# Nanobody design against a VOC domain-containing protein

Target, a VOC domain-containing protein: MREVPVGSIHHLEIWVPFLERAREEWGWLLGELGYEPFQEWPTGCSWKLNGTYVVVEQTDAITGTSHRRTDPGVNHVAFHAGTRENVDRIRALGADAGWYEMFESKYPHAGGPDHYAAYLLNTDSYEVELVAE

Starting nanobody (VHH), numbered sequentially along the chain: QVQLQESGGGLVQPGGSLRLSCTASESIENLLIMGWYRQISGKERELVARIILSDGFKDYSDSVKGRFTITRDNTKNTVYLQMNSLKRGDTAVYYCNAKYATGTTRSEIWGQGTQVTVSS

Predicted starting complex, target first:
Amino acid sequence: MREVPVGSIHHLEIWVPFLERAREEWGWLLGELGYEPFQEWPTGCSWKLNGTYVVVEQTDAITGTSHRRTDPGVNHVAFHAGTRENVDRIRALGADAGWYEMFESKYPHAGGPDHYAAYLLNTDSYEVELVAE
Amino acid sequence: QVQLQESGGGLVQPGGSLRLSCTASESIENLLIMGWYRQISGKERELVARIILSDGFKDYSDSVKGRFTITRDNTKNTVYLQMNSLKRGDTAVYYCNAKYATGTTRSEIWGQGTQVTVSS
């Protein structure tokens, strides 16, 4: 078993205004990317793939009702999504799971002619990028 | 329930302009995306323009970029599509679309459609 590289992302924590909906949306997406359920508690849950896990949590400290991609902070998160065919597949299924395509007119090269990716926005306005290898 | 009211369609000559509007019948707690799709006769419905309401990001199809502009009036739950330099190929039924959520329920609603005809 290989050691986790120093400097790799250990986890990402995402605060959400409504846990039940976010659990469904993030759970679907991360499941399609090979993540498995990891932790669960009254205000949150997580999914893990290898040495990285993603947390969604509805905390009492949250002050907004939607993520604001254009405020200083996180604009989006990109995931390795495998083959071009897998990106096509997840993109096609995303809307039924609350993940709406952002750059539909530019798919699959919104990020440039040598970049194959889908850009999806969920109900809380979090953006993910799914990148083909 | 929530309904989308469209207006502004009609007959116009090539090179002309039209402005479409779409108003949601009531305030929506978590309104995410509003926009316009069109159905050209014999083709599938296609994106024209949409706006993400939380941050104002706009996505246009390549066929209308530079000619059409989507804007929002936050005080009226209304989006507008300014259509300039119209071409015969823009002839279609234009549909307003909105995506929103109420609690755990996600919803997509469509207007009834408005005809835009570009003809001399």

Nothing here comes from a binding experiment; every structure and outcome is a computed prediction.

## Mutant 1: Ala101Gln + Arg106Leu

Ala101Gln + Arg106Leu has a much lower predicted affinity than the starting design, which therefore remains the current lead. Both positions are in CDR3. In the lead, Ala101 sits against target Arg21 and Thr123, while Arg106 forms salt bridges with the target's helical Glu24 and Glu25 and rests on Gly98.

The mutant cannot be placed reliably on the target, so its contacts are unknown. Leucine has no charge to offer the glutamates, and glutamine may crowd the space that alanine fills, but the two effects cannot be separated.

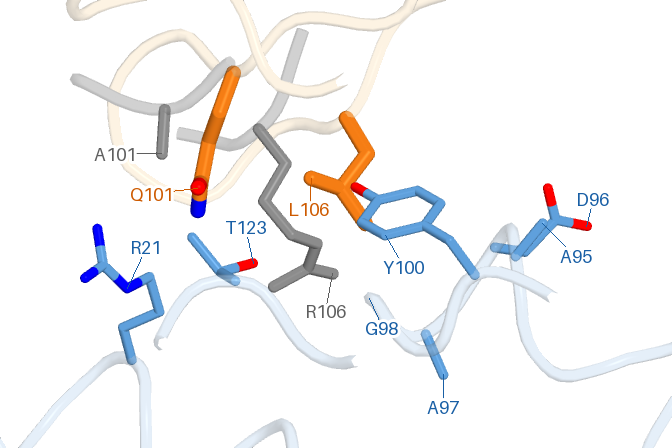
Arg106Leu and Ala101Gln near target Arg21, Asp96, Gly98 and Thr123, with old side chains in gray, new ones in orange and target residues in blue. Dashes in these pictures mark polar contacts in a single prediction; some don't hold up in repeat predictions, and the text doesn't count them.

## Mutant 2: Phe57Glu

Adding Phe57Glu should make binding tighter, and this mutant becomes the current lead. In CDR2, Phe57 lies against Met102 and Phe103 on a target loop. Glu57 gives up Met102 but stays against Phe103 and forms a salt bridge with target Arg69.

The position apparently borders both a nonpolar patch and a positive charge, and glutamate can serve both with its short carbon chain and acidic tip. Elsewhere, binder Thr104 loses touch with target Phe18.

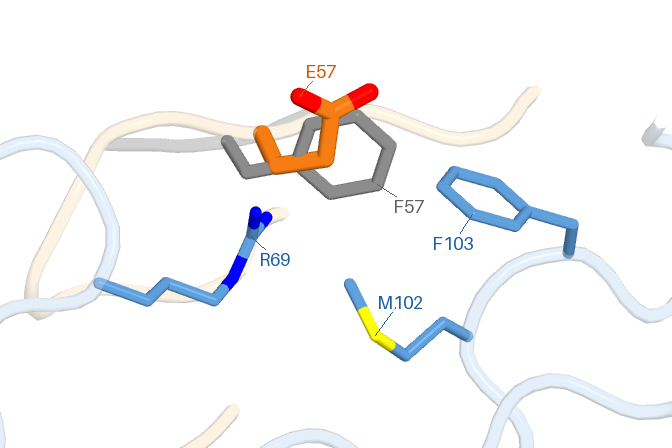
Phe57Glu with target Arg69, Met102 and Phe103.

## Mutant 3: Leu32Arg + Gly103Ile

With Leu32Arg + Gly103Ile, the nanobody is predicted to bind far more loosely than the current lead, and neither substitution is kept. Leu32 in CDR1 nestles against target Tyr100, Leu121 and Ser125. Gly103 in CDR3 hydrogen-bonds through its backbone to target Arg21.

No dependable binding mode emerges for the mutant. Arginine would put a charge on a largely nonpolar surface, and branched isoleucine could restrict the CDR3 backbone. Either might be responsible.

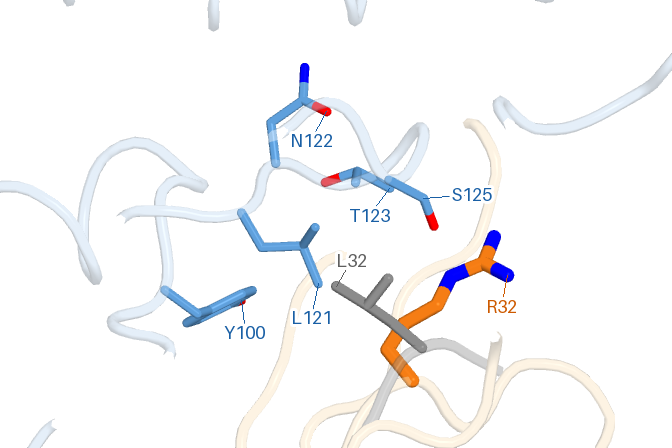
Leu32Arg with target Tyr100, Leu121, Thr123 and Ser125.

## Mutant 4: Glu57Tyr + Asp59Arg

Grafting Glu57Tyr + Asp59Arg onto the current lead greatly loosens its predicted grip, so the lead stands. The pair removes acidic side chains from CDR2. Glu57 pairs with target Arg69, while Asp59 lies against target Phe103 and hydrogen-bonds to the backbone of Glu104 and to both the backbone and side chain of Ser105.

The mutant's position on the target is uncertain. Tyrosine cannot form the salt bridge, and arginine cannot accept hydrogen bonds as aspartate does, though the share of each in the loss is unknown.

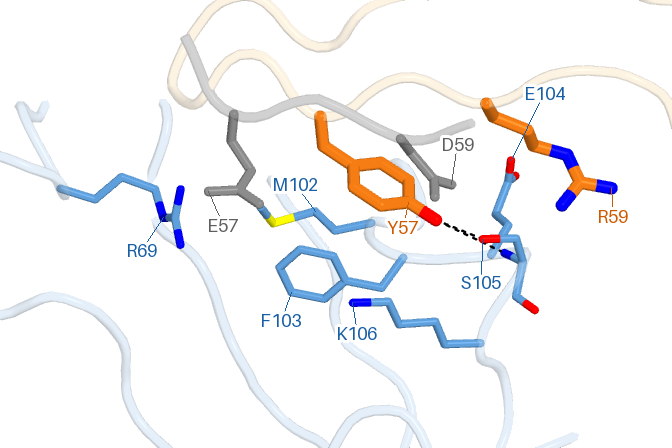
Asp59Arg and Glu57Tyr with target Arg69, Phe103, Glu104 and Ser105.

## Mutant 5: Ser54Asp

The complex bearing Ser54Asp is likely looser than that of the current lead, and serine is retained. Ser54 in CDR2 only grazes target Arg68 and Ser125. Asp54 forms a salt bridge with target Arg69, and binder Glu29 and Ala101 gain contacts with target Thr65 and Thr123, respectively.

However, binder Ile52 comes away from target Leu121, and binder Asp55 from target Thr70. Since Asp55 and Glu57 already engage Arg69 in the lead, another acid may crowd the site with negative charge and displace useful packing.

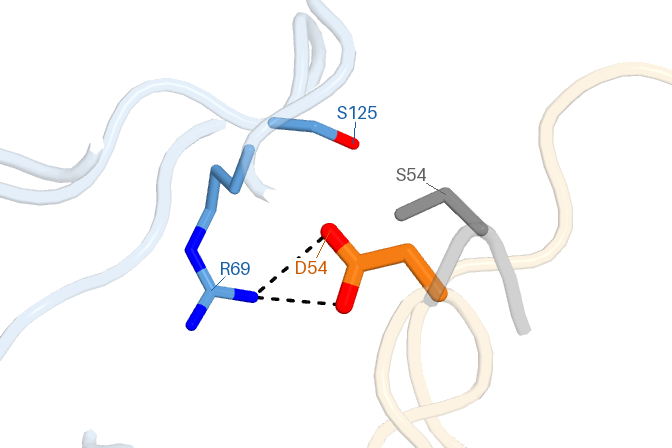
Ser54Asp with target Arg69 and Ser125.

## Mutant 6: Ile52Met + Arg106Tyr

Predicted affinity for Ile52Met + Arg106Tyr is far below that of the current lead, which carries on unchanged. Ile52 in CDR2 fits against target Met102 and Leu121. Arg106 pairs with target Glu24 and Glu25, hydrogen-bonds to the Asp96 backbone, and lies along Gly98 and Thr123.

The prediction does not settle on a complex. Methionine is nonpolar like isoleucine but more flexible, while tyrosine removes the positive charge facing the glutamates. This mutant alone cannot show which matters more.

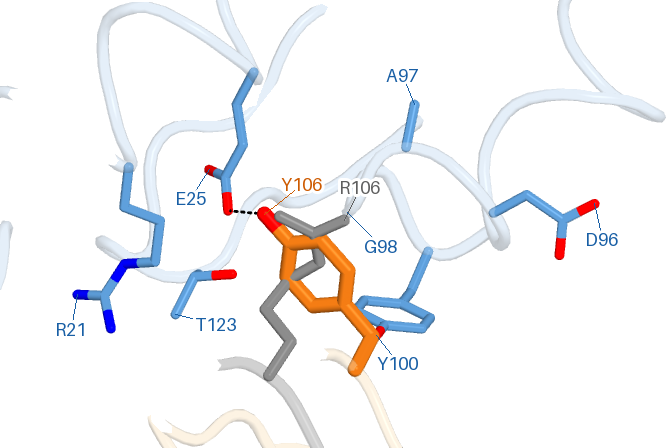
Arg106Tyr with target Glu25, Asp96, Gly98 and Thr123.

## Mutant 7: Asp59Val + Arg106Gln

Introducing Asp59Val + Arg106Gln should make binding much weaker, and both are dropped. The pair alters separate polar anchors: Asp59 at target Glu104 and Ser105, and Arg106 at target Glu24 and Glu25.

There is no trustworthy structure from which to read new contacts. Valine's side chain cannot hydrogen-bond, and glutamine is shorter than arginine and neutral, so both anchors plausibly suffer.

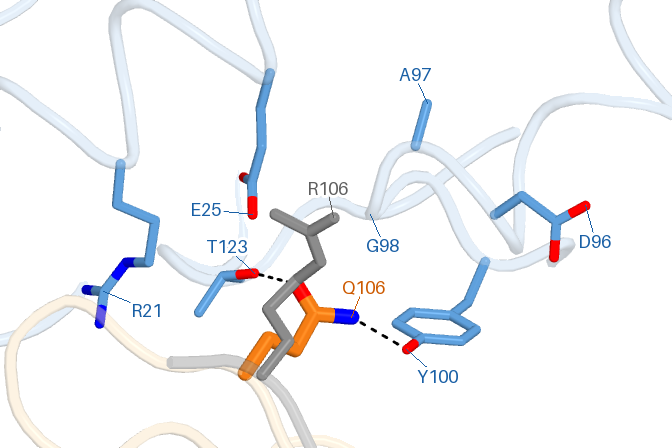
Arg106Gln with target Glu25, Asp96, Gly98 and Thr123.

## Mutant 8: Asp55Trp + Ala101Arg

The Asp55Trp + Ala101Arg nanobody is expected to hold the target far more loosely than the current lead, and it is set aside. Asp55 in CDR2 makes a salt bridge with target Arg69 and touches Thr70, while Ala101 sits against target Arg21.

How the mutant would dock is unclear. Tryptophan replaces a charge partner with a bulky ring, and Arg101 would bring a positive charge next to target Arg21. Both are possible causes.

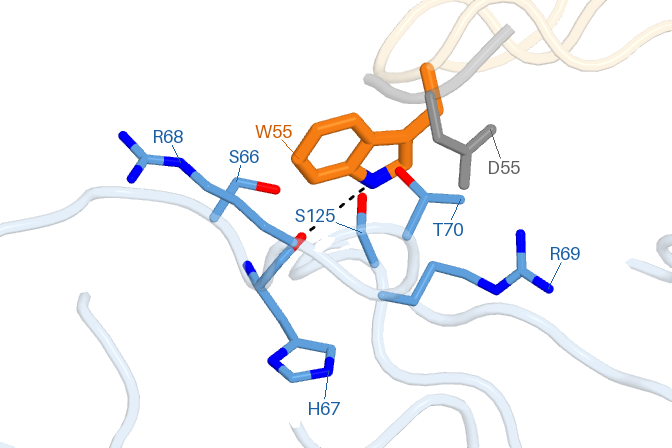
Asp55Trp with target Arg68, Arg69 and Thr70.

## Mutant 9: Glu57Phe + Gly103Arg

Putting Glu57Phe + Gly103Arg on the current lead loosens its modelled grip, so the lead is unchanged. The restored Phe57 again covers target Met102 and Phe103, at the cost of the Arg69 salt bridge. Arg103 leans on target Phe18, and the backbone hydrogen bond to target Arg21 passes to binder Thr102.

Other binder contacts shift too. Arg50 leaves target Met102 and pairs with Glu104, Ala101 gains target Thr123, and Leu32 loses target Tyr100 and Leu121. The drop agrees with the preference for Glu57 in mutant 2, but Arg103 may also contribute.

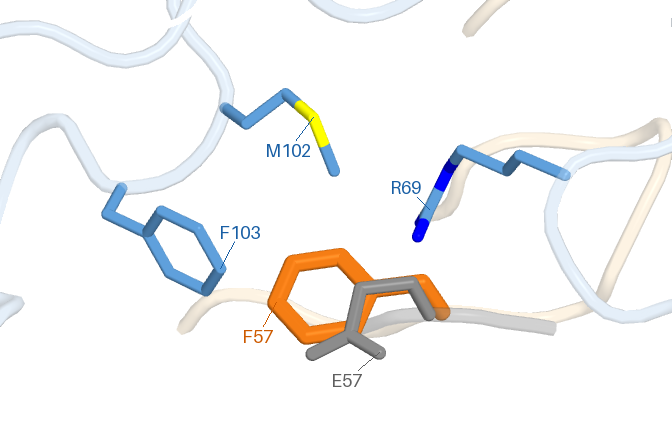
Glu57Phe with target Arg69, Met102 and Phe103.

## Mutant 10: Arg106Tyr

The complex with Arg106Tyr alone is likely much looser than with the current lead, and arginine stays. Tyr106 hydrogen-bonds to target Glu25 and lies against Glu25, Ala97 and Gly98. Gone are the salt bridges to Glu24 and Glu25, the hydrogen bond to the Asp96 backbone and the contact with Thr123.

Binder Tyr37, Leu47 and Arg50 gain contacts around target Glu104 and Ser105, while binder Leu32 loses target Leu121. The gains do not compensate, suggesting that this acidic site needs a positive partner. That would also fit mutants 1, 6 and 7, which all lack Arg106.

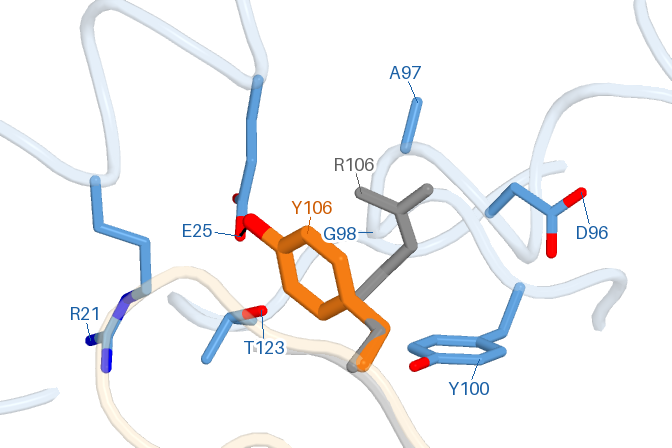
Arg106Tyr with target Glu25, Asp96, Ala97 and Gly98, the old binder being overlaid on the new pose.

## Mutant 11: Ser107Gly

Ser107Gly has a higher predicted affinity than the current lead and takes its place. Ser107 in CDR3 has no stable contact with the target, and Gly107 only brushes target Tyr100. Binder Ala101 gains target Thr123, while binder Leu32 loses target Tyr100 and Leu121.

These contacts do not explain the gain. One possibility is that glycine's backbone freedom helps the loop settle next to Arg106.

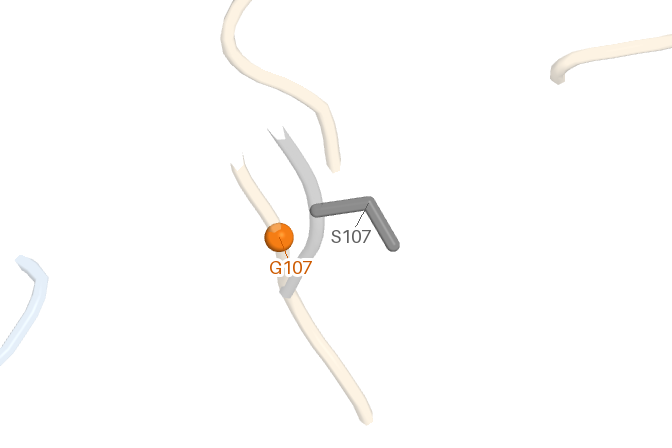
Ser107Gly, with no target residue close enough to be drawn.

## Mutant 12: Lys58Thr + Glu108Asp

Adding Lys58Thr + Glu108Asp should tighten binding, and the mutant becomes the current lead with both substitutions. Neither position 58 in CDR2 nor position 108 in CDR3 makes lasting contact with the target, before or after.

Any benefit is presumably indirect, perhaps through loop shape or the removal of a positive charge between Glu57 and Asp59. Neither substitution can be credited alone.

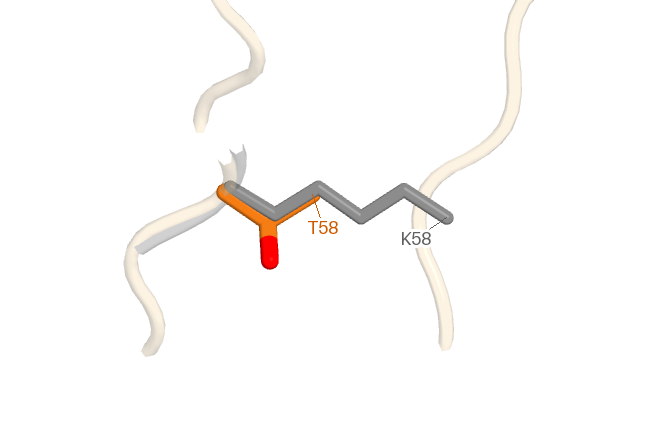
Lys58Thr, with no target residue near enough to appear.

## Mutant 13: Gly103Ala

With Gly103Ala, the nanobody is predicted to bind about as well as the current lead, which keeps its glycine. Ala103 touches target Phe18, and binder Thr102 takes over the backbone hydrogen bond to target Arg21. Binder Asp59 also gains a salt bridge with target Lys106.

The loop seems to accommodate a methyl group by exchanging contacts, with no net benefit.

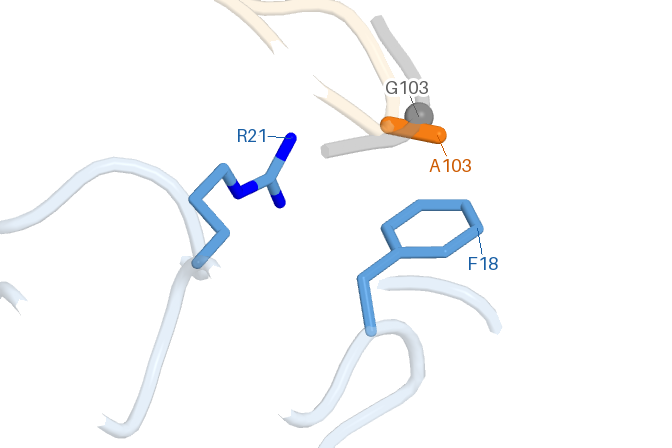
Gly103Ala with target Phe18 and Arg21.

## Mutant 14: Asp59Thr + Lys99Ser

Grafting Asp59Thr + Lys99Ser onto the current lead is expected to weaken its grip severely, and the pair is discarded. Asp59 holds the target's Phe103 to Ser105 segment, and Lys99 in CDR3 lies against target Tyr100.

The mutant yields no reliable bound structure. Threonine lacks the carboxylate that suits backbone NH groups, and serine is probably too short to cover the tyrosine ring. Their separate effects are unresolved.

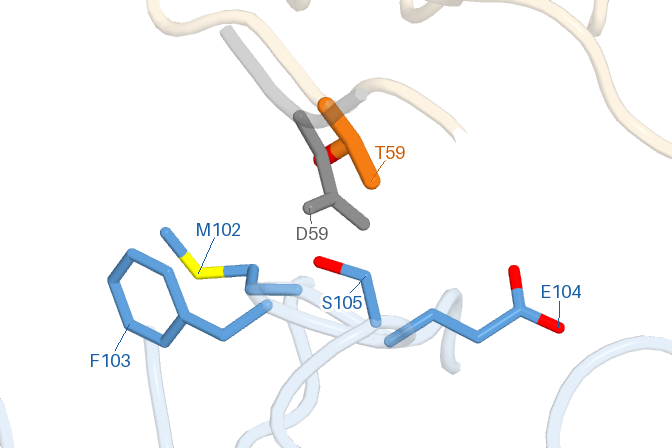
Asp59Thr with target Phe103, Glu104 and Ser105.

## Mutant 15: Asp59Glu

The complex bearing Asp59Glu is likely looser than that of the current lead, so aspartate is kept. Glu59 preserves the hydrogen bonds to target Glu104 and Ser105 and the contact with Phe103, and adds a hydrogen bond to the Phe103 backbone. It no longer fits snugly against Ser105, however.

Binder Tyr60 loses its backbone hydrogen bond to target Ser105, and binder Ile33 parts from target Tyr100. The extra methylene may push neighboring residues out of position, implying that length matters here as well as charge.

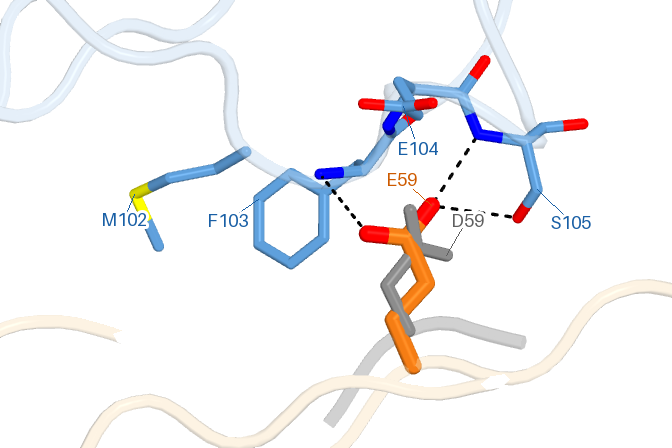
Asp59Glu with target Phe103, Glu104 and Ser105.

## Mutant 16: Leu32Ile + Gly103Ala

Predicted affinity for Leu32Ile + Gly103Ala is similar to that of the current lead, and neither substitution is adopted. Ile32 rests on target Thr123 just as Leu32 does. Ala103 again touches target Phe18, with binder Thr102 bonding to target Arg21.

Since Gly103Ala makes little difference alone, the exchange of leucine for its nonpolar isomer appears neutral too.

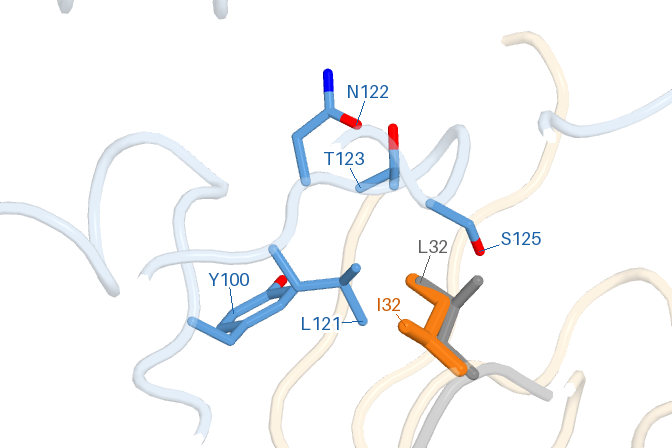
Leu32Ile with target Tyr100, Leu121 and Thr123.

## Final design

The best design overall is mutant 12, which carries Phe57Glu + Lys58Thr + Ser107Gly + Glu108Asp. It is predicted to bind far better than the starting nanobody, with a confidently modelled interface.

Final sequence: QVQLQESGGGLVQPGGSLRLSCTASESIENLLIMGWYRQISGKERELVARIILSDGETDYSDSVKGRFTITRDNTKNTVYLQMNSLKRGDTAVYYCNAKYATGTTRGDIWGQGTQVTVSS

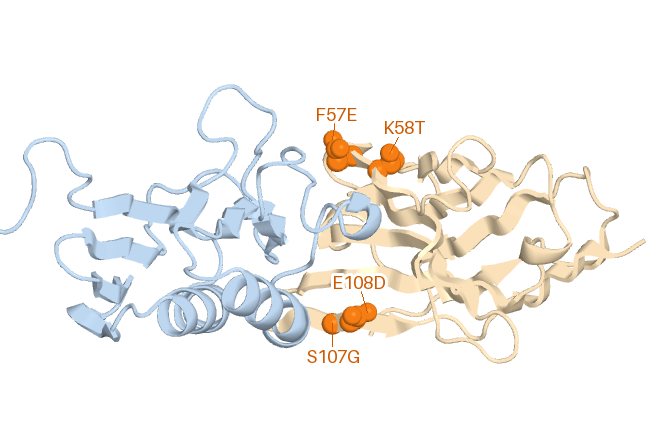
The final complex, with the target in pale blue, the binder in pale orange and side chains that differ from the start as orange spheres.

## What the target wants from a binder

The predictions favor keeping two polar anchors. Binder Arg106 supplies a long, positive side chain for target Glu24, Glu25 and the Asp96 backbone. Binder Asp59 supplies a short acid for target Glu104 and Ser105, supported by framework Tyr37, Leu47 and Tyr60.

Near target Arg69, the predictions favor acids at binder positions 55 and 57. In the final model, Asp55 holds the salt bridge and Glu57 only lies against target Phe103, so the advantage of Glu57 may not rest on charge pairing alone.

Binder Leu32, Ile33, Ile52, Lys99 and Ala101 provide the packing across target Tyr100, Met102, Leu121 and Thr123. Most of these are changed only in pairs or not at all, so their individual needs are less certain. Leucine or isoleucine appears to suit position 32, and glycine or alanine position 103, near target Arg21. At the margins, the predictions favor Gly107 and the combination of Thr58 with Asp108.

They disfavor removing the charge at binder position 106, lengthening the acid at 59 and adding another acid at 54. A new salt bridge or hydrogen bond is no assurance of tighter predicted binding when neighboring contacts are lost along with it.